User: Which surface of this BrnT family toxin does the nanobody cover?

Advisor: An exposed strand, its neighboring sheet and a helix near the C-terminus, mostly through CDR3. Structures and binding outcomes here are all computed, and none has been measured.

User: These are the sequences, each numbered sequentially rather than by an antibody scheme.

Target: MFEWDSKKADSNEAKHGVSFEEASRAFFDPGGLDGEDLAHSLKEERRYRLAQSVAGNLLVIVYTIRSRGHEKTIRLISARPANHKEKTRYQDAED

Starting nanobody: QVQLQESGGGLVQAGGSLRLSCAASGRTFNIPEMGWYRQAPGKERELVATITRGGSTNYADSVRGRFTIARDNAKNTVYLQMNSLNPEDTAVYYCNAKDDDPDLPFNLVYWGQGTQVTVSS

Predicted complex (target, then binder):
């Protein structure tokens, strides 16, 4: 299950050319790479995903996980196209 | 591309001890943090202990004083010494590693497949 702030989604698409609908589909890429910040912070814990959307675009997605009871929801924060180093790193990942 | 392999789980009587090991193999860079998490049936996965490359440790309150985390940076291996085990420690224990990849603006996170620890009364 995915959620997001609609104003943030609109601003992200204006800035990066990536809708959060497309970004949500990148969570089904079995070859996606997962990451986290290591910085100590009082902020909400942020997670990262480097993965292909269904359209084949490689994206860097920032998200958090929200838990309500036993239900977990992925909250999208931002999404952008991967740069050259990120594309190379994704291509180098072992199957 | 990095694989984590846990070992050392099993069945033990209450009051007993186990030592878990987890080795990271494959392409690694710095691995600033390794750790152990556990998940009991019907519960959320929870932190047990973490250790940084520099040796700083963090423990869940429920295991403090009973469990000791250590790592061998040369072998990219983390250990969890579990003493004074009780039935509430029964869970699948997962190894975790965070690797500092210079080509990414975030650290990659890897998980092992888990090893079962069962503490009988």
């Amino acid at each position: 299950m995915f959620e997001w702030d609609s104003k943030k989604a609109d601003s992200n698409e204006a800035k990066h050319g990536v809708s959060f609908e497309e970004a949500s589909r990148a969570f089904f890429d079995p070859g996606g790479l997962d990451g986290e910040d290591l910085a100590h912070s009082l902020k909400e814990e942020r997670r990262y995903r480097l993965a292909q959307s269904v359209a084949g675009n490689l994206l860097v997605i920032v998200y958090t996980i929200r838990s309500r009871g036993h239900e977990k929801t992925i909250r999208l924060i931002s999404a952008r196209p991967a740069n050259h180093k990120e594309k190379t790193r994704y291509q180098d990942a072992e199957d | 591309q990095v694989q984590l392999q846990e070992s050392g789980g099993g069945l033990v009587q209450a009051g007993g001890s186990l030592r878990l090991s987890c080795a990271a193999s494959g392409r690694t860079f710095n691995i600033p943090e390794m750790g152990w998490y556990r998940q009991a049936p019907g519960k959320e996965r929870e932190l047990v202990a973490t250790i940084t490359r520099g040796g700083s440790t963090n423990y869940a309150d429920s295991v403090r004083g009973r469990f000791t985390i250590a790592r061998d940076n040369a072998k990219n291996t983390v250990y969890l010494q579990m003493n004074s085990l009780n039935p509430e420690d029964t869970a699948v224990y997962y190894c975790n590693a965070k690797d500092d990849d210079p080509d990414l603006p975030f650290n990659l996170v890897y998980w092992g497949q888990g090893t079962q620890v069962t503490v009988s009364s």

Before I order S56D with D103L, does the pair hurt binding?

Advisor: No, it is predicted to help. In CDR3, D103 only grazes the target helix, whereas leucine rests against target K85 and R89, plausibly using their long hydrocarbon stems. Binder P105 also gains contact with target E86. Position 56, in CDR2, makes no lasting contact either way. Both replacements enter the parent sequence, the best design so far and the base for each new round.

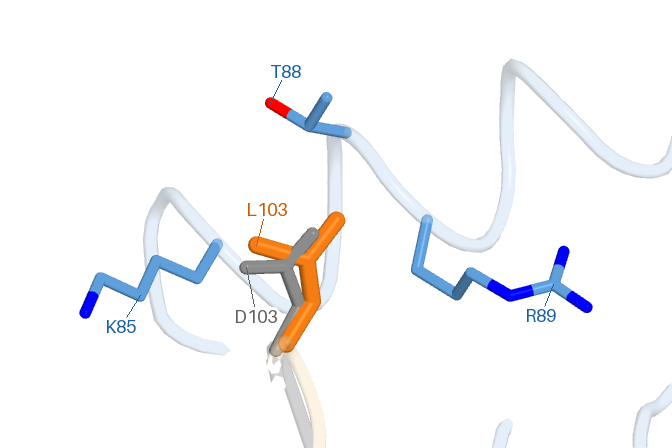
D103L beside target K85, T88 and R89, with the old side chain gray, the new one orange and target residues blue. In every panel, a dashed line is a polar contact in that particular model; the discussion ignores those that don't recur across predictions.

User: In what direction would F106L with V109L move binding?

Advisor: Sharply downward in the prediction, with no reliable placement. In the parent sequence, F106 lies against target G35 and Y48, while V109 pairs its backbone with target D34. Leucine may lack both the flat face of one and the strand preference of the other.

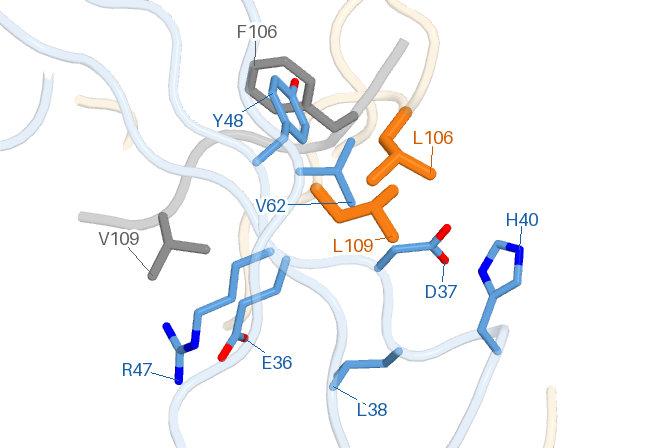
F106L and V109L near target E36, L38 and Y48.

User: Does D101N with P105I improve or worsen binding?

Advisor: It greatly worsens predicted binding, and no dependable pose emerges. Asparagine lacks the charge for D101's salt bridge to target R89, and losing the proline beside target E86 may loosen CDR3.

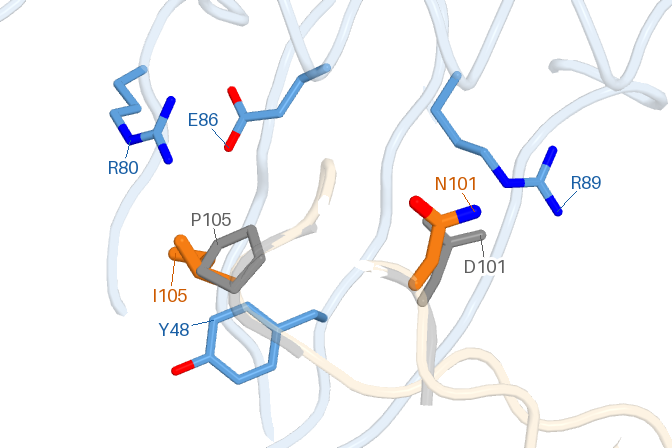
D101N and P105I near target R80, E86 and R89.

User: Estimate whether N107G with L108H improves, impairs or maintains binding.

Advisor: It likely impairs it severely, leaving the pose uncertain. N107 hydrogen-bonds to target E36 backbone to backbone and touches L38, while binder L108 meets target L33. Glycine may make this stretch too flexible, and histidine is a more polar partner for leucine.

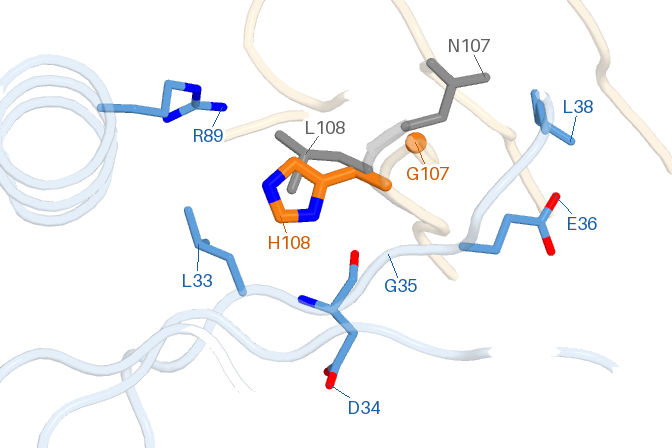
N107G and L108H overlaid on the parent pose, near target L33, E36 and L38.

User: Is R27P with Y110R harmful or helpful?

Advisor: Very harmful, by prediction, with no trustworthy arrangement. Proline cannot keep the salt bridge from CDR1's R27 to target D92. Y110 hydrogen-bonds to target R89, which might repel an arginine.

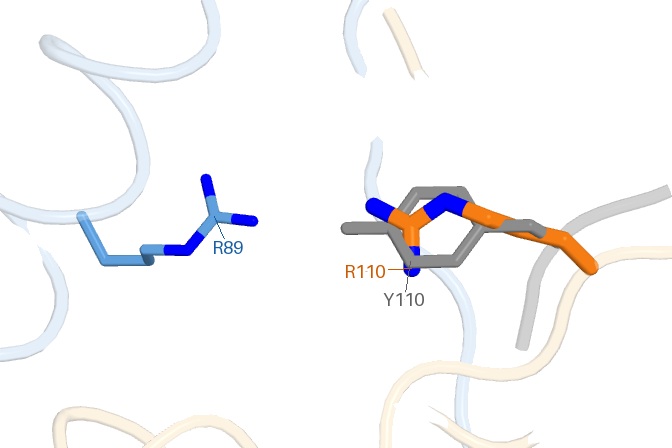
Y110R beside target R89.

User: Would F29E with N107I hurt binding?

Advisor: No, the prediction is essentially neutral. Isoleucine keeps the backbone bond to target E36 and the contact with L38. CDR1 position 29 loses its faint touch on target R89, which gains a salt bridge from binder D99 but loses Y110's hydrogen bond. These shifts may cancel. The parent sequence stays.

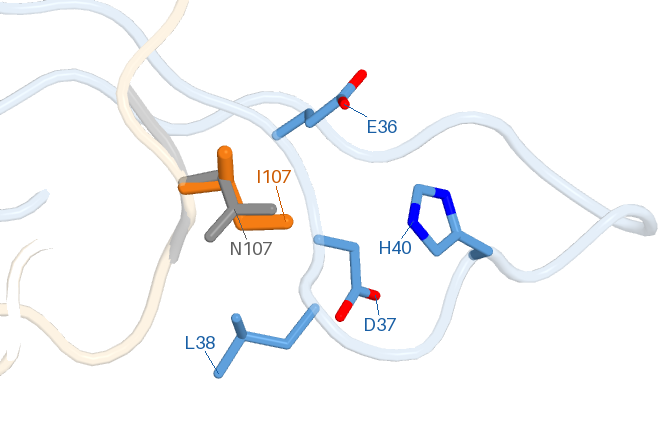
N107I near target E36 and L38.

User: Which way would F106W with L108M move binding?

Advisor: Far downward, as modelled. Tryptophan retains target G35 and Y48 and reaches V60, and methionine still meets L33. Binder Q1 gains a hydrogen bond to target R89, while P105 loses E86. These contacts do not explain so large a drop.

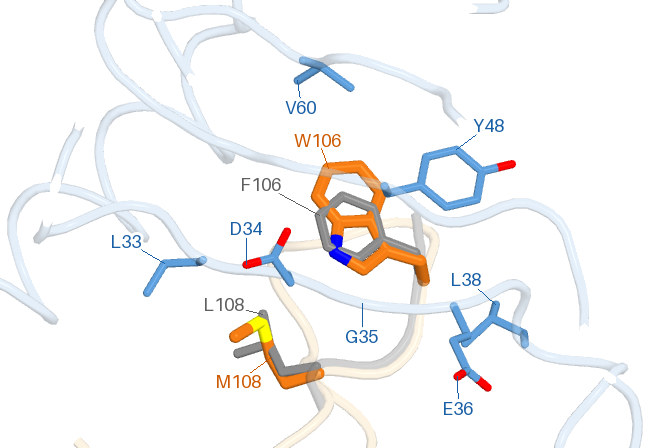
F106W and L108M near target L33, G35, Y48 and V60.

User: Can you tell me whether L103N with V109Y improves or worsens binding?

Advisor: It is predicted to worsen it greatly, without a convincing pose. Asparagine gives up leucine's nonpolar surface against target K85 and R89, and tyrosine may be too bulky where valine meets target G35 and E36.

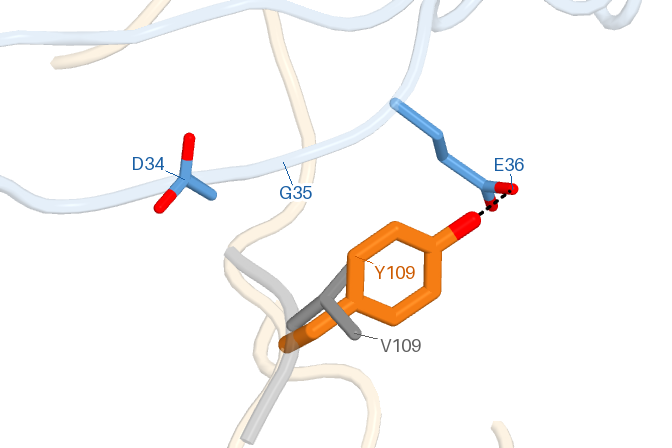
V109Y beside target D34, G35 and E36.

User: What is your estimate for F29L with L108F?

Advisor: Likely a severe impairment, with the placement unresolved. F29 only brushes target R89, so I suspect the larger ring fits poorly where L108 meets target L33, though the pair cannot be separated.

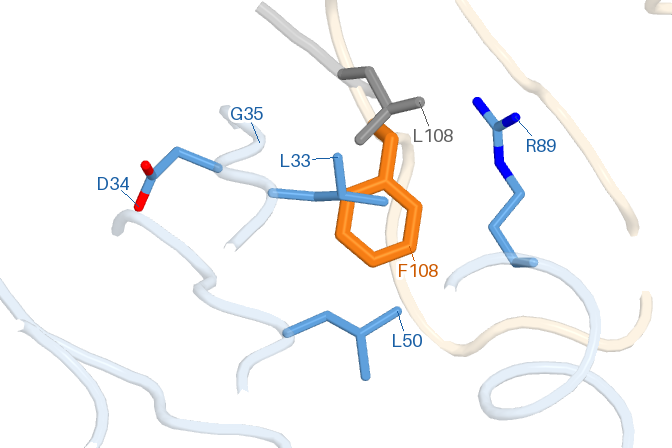
L108F near target L33, L50 and R89.

User: Is L103Q with F106N harmful or helpful?

Advisor: Strongly harmful, the model suggests, and it finds no firm pose. Polar amides replace hydrophobic groups at both the target helix and the G35 and Y48 patch, probably weakening each contact.

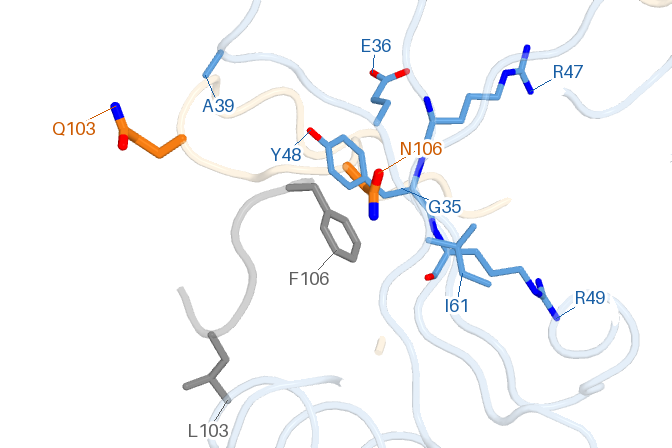
L103Q and F106N overlaid on the parent pose, with target G35, E36 and Y48.

User: Before I order R27N with N107D, does it hurt binding?

Advisor: Yes, predicted binding suffers badly. Position 27 loses its salt bridge to target D92. D107 keeps the backbone bond and L38 contact but brings negative charge near target E36 and D37, which may be unfavorable. Binder K98 also stops resting against E36.

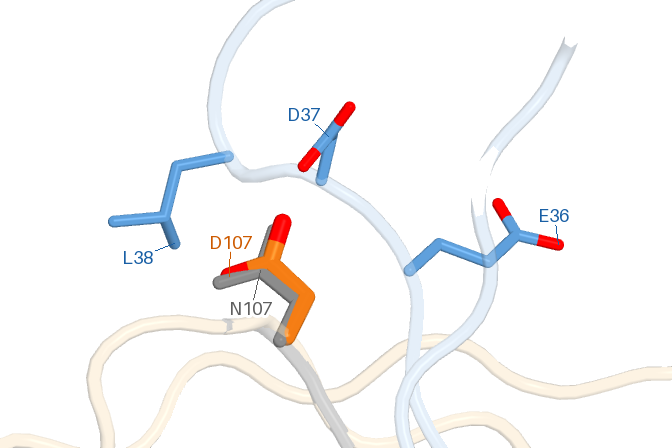
N107D beside target E36, D37 and L38.

User: In what direction would L104F with V109Q move binding?

Advisor: Steeply downward in the calculation, with no credible pose. L104 nestles against target E86 and R89, where a ring may not fit. Glutamine swaps the compact valine on the target strand for a longer, polar chain.

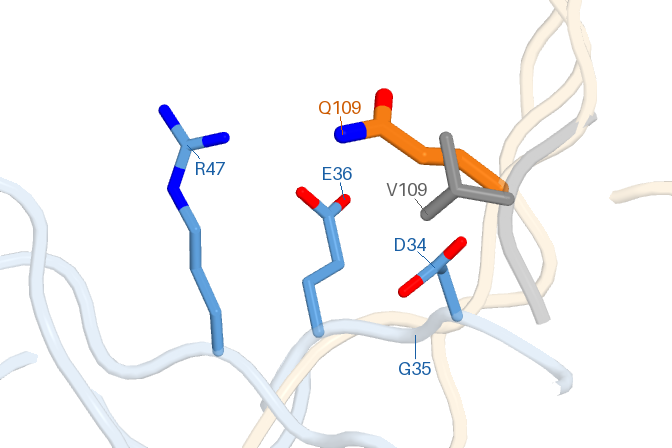
V109Q overlaid on the parent pose, near target D34, G35 and E36.

User: Does N107S with Y110R improve or worsen binding?

Advisor: It worsens the predicted binding. Serine keeps the backbone bond to target E36 but no longer reaches L38, and R110 loses tyrosine's bond to target R89. Binder L103 gains target T88 while K98 loses its packing against E36, so the losses seem to dominate.

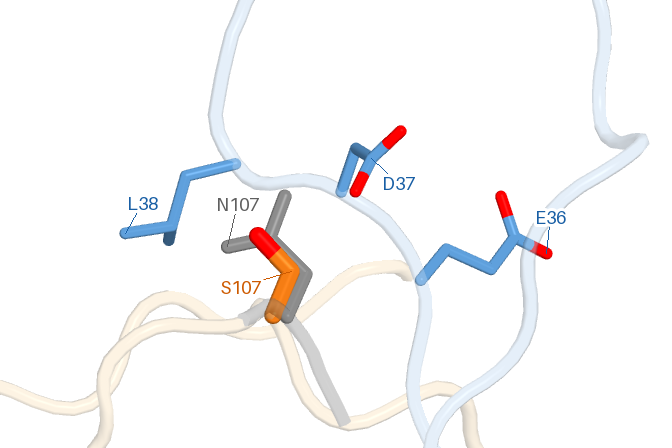
N107S near target E36, D37 and L38.

User: Estimate the effect of G54D with N107R.

Advisor: It likely improves binding. Arginine preserves the backbone bond and trades contact with target L38 for side-chain contact with E36. Positive charge plausibly suits this acidic stretch, though no salt bridge from it appears. CDR2 position 54 has no stable contact before or after, so its share is unknown. Both join the parent sequence.

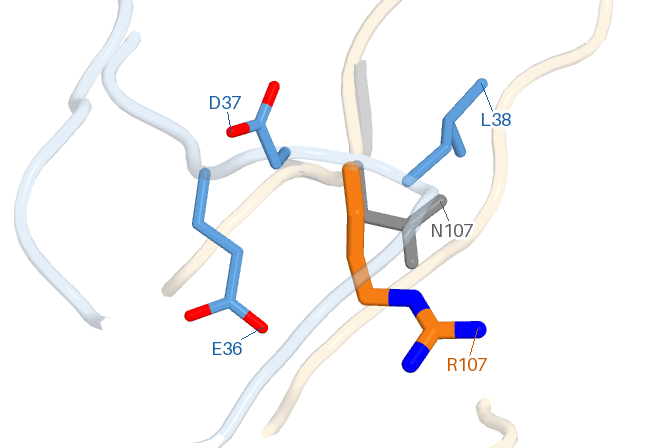
N107R beside target E36, D37 and L38.

User: Is P105R with V109R harmful or helpful?

Advisor: Very harmful, according to the prediction, which cannot settle on a placement. Despite the nearby acids, long, flexible arginines seem poor substitutes for proline against target E86 or valine against G35 and E36.

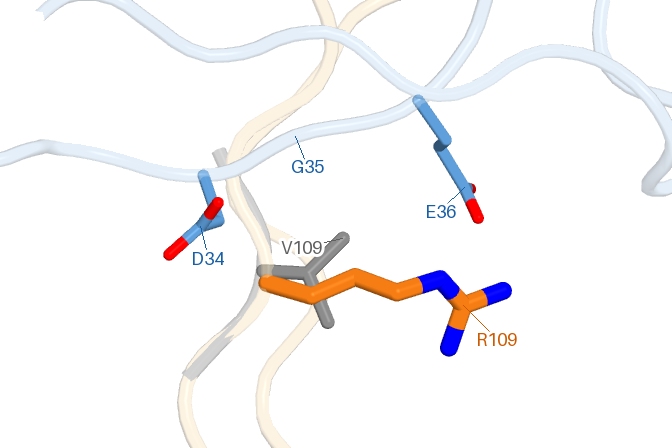
V109R overlaid on the parent pose, beside target D34, G35 and E36.

User: Would T57A with Y110F hurt binding?

Advisor: No, it is expected to help. Phenylalanine loses the hydrogen bond to target R89 and only skims L33 and R89, suggesting the hydroxyl is dispensable. Binder Q1 gains a backbone bond to target A93, while CDR2 position 57 remains without a persistent contact. The cause of the gain is unclear, but both replacements carry forward.

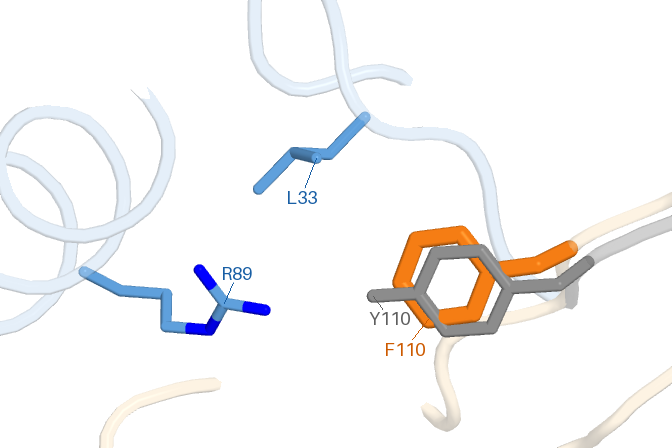
Y110F near target L33 and R89.

User: Which way would L103D with R107I move binding?

Advisor: Downward, as computed. Leucine spans target K85, T88 and R89, but aspartate keeps only K85, and binder D101 loses its packing against R89. Isoleucine retains the backbone bond while shifting its side-chain contact from target E36 to L38. Either change could contribute.

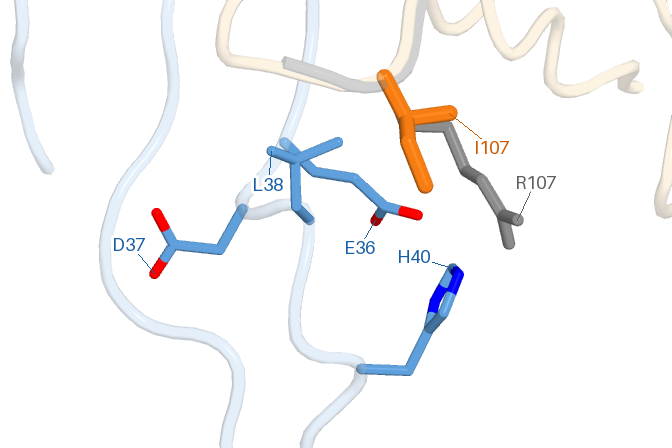
R107I near target E36, D37 and L38.

User: Does R27K with D100G improve or worsen binding?

Advisor: It worsens it greatly in the prediction. Lysine keeps the charge but only grazes target D92, where arginine sits snugly. Glycine loses D100's light touch on target L38 and may loosen CDR3. Binder Q1's bond to target A93 and R107's packing against E36 also disappear.

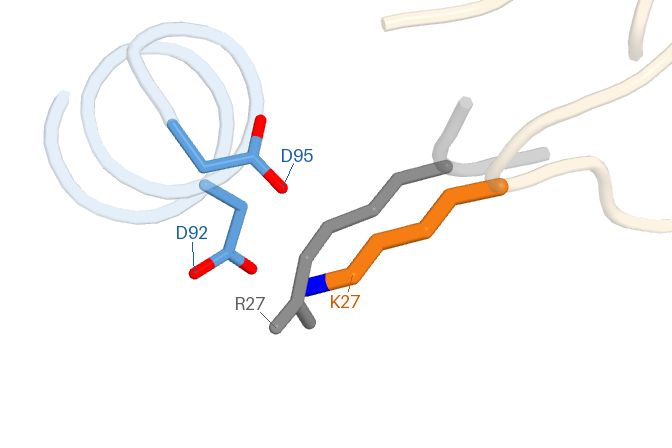
R27K near target D92 and D95.

User: Which design comes out best overall?

Advisor: The one carrying G54D, S56D, T57A, D103L, N107R and Y110F. Its modelled interface is confident, and it is predicted to bind far better than the start.

Final nanobody: QVQLQESGGGLVQAGGSLRLSCAASGRTFNIPEMGWYRQAPGKERELVATITRDGDANYADSVRGRFTIARDNAKNTVYLQMNSLNPEDTAVYYCNAKDDDPLLPFRLVFWGQGTQVTVSS

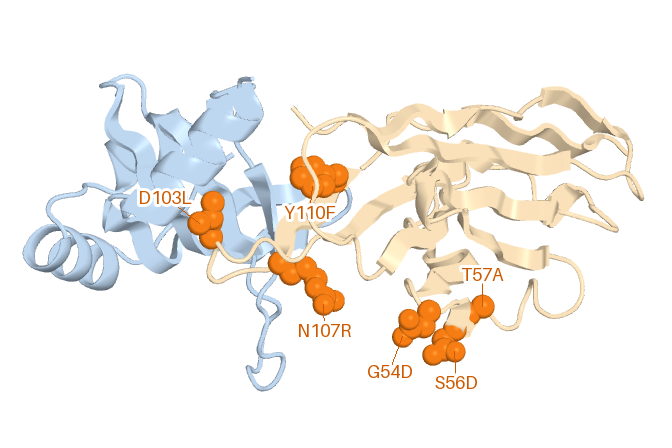
The final complex, with the target pale blue, the binder pale orange and side chains differing from the start as orange spheres.

User: What does this target want from a binder?

Advisor: The predictions favor a CDR3 that pairs with the target strand and lays nonpolar side chains against the helix. Since replacements come in pairs, each positional preference is an inference.

Along the strand, binder positions 107 and 109 bond to the backbones of target E36 and D34. The favored side chains are arginine at 107, compact valine at 109, phenylalanine at 106 against target G35 and Y48, and leucine at 108 against L33. Binder K98 supplies a salt bridge to E36.

At the helix, the predictions favor binder L103, L104 and P105 against target K85, E86, T88 and R89, with D101 countering R89's charge. They also favor arginine at 27 beside target D92 and an aromatic ring at 110. The CDR2 replacements have no demonstrated role.

They disfavor polar residues at 103, glycine, serine or aspartate at 107, arginine at 110, and every substitute tried at 106, 108 and 109, even the conservative ones.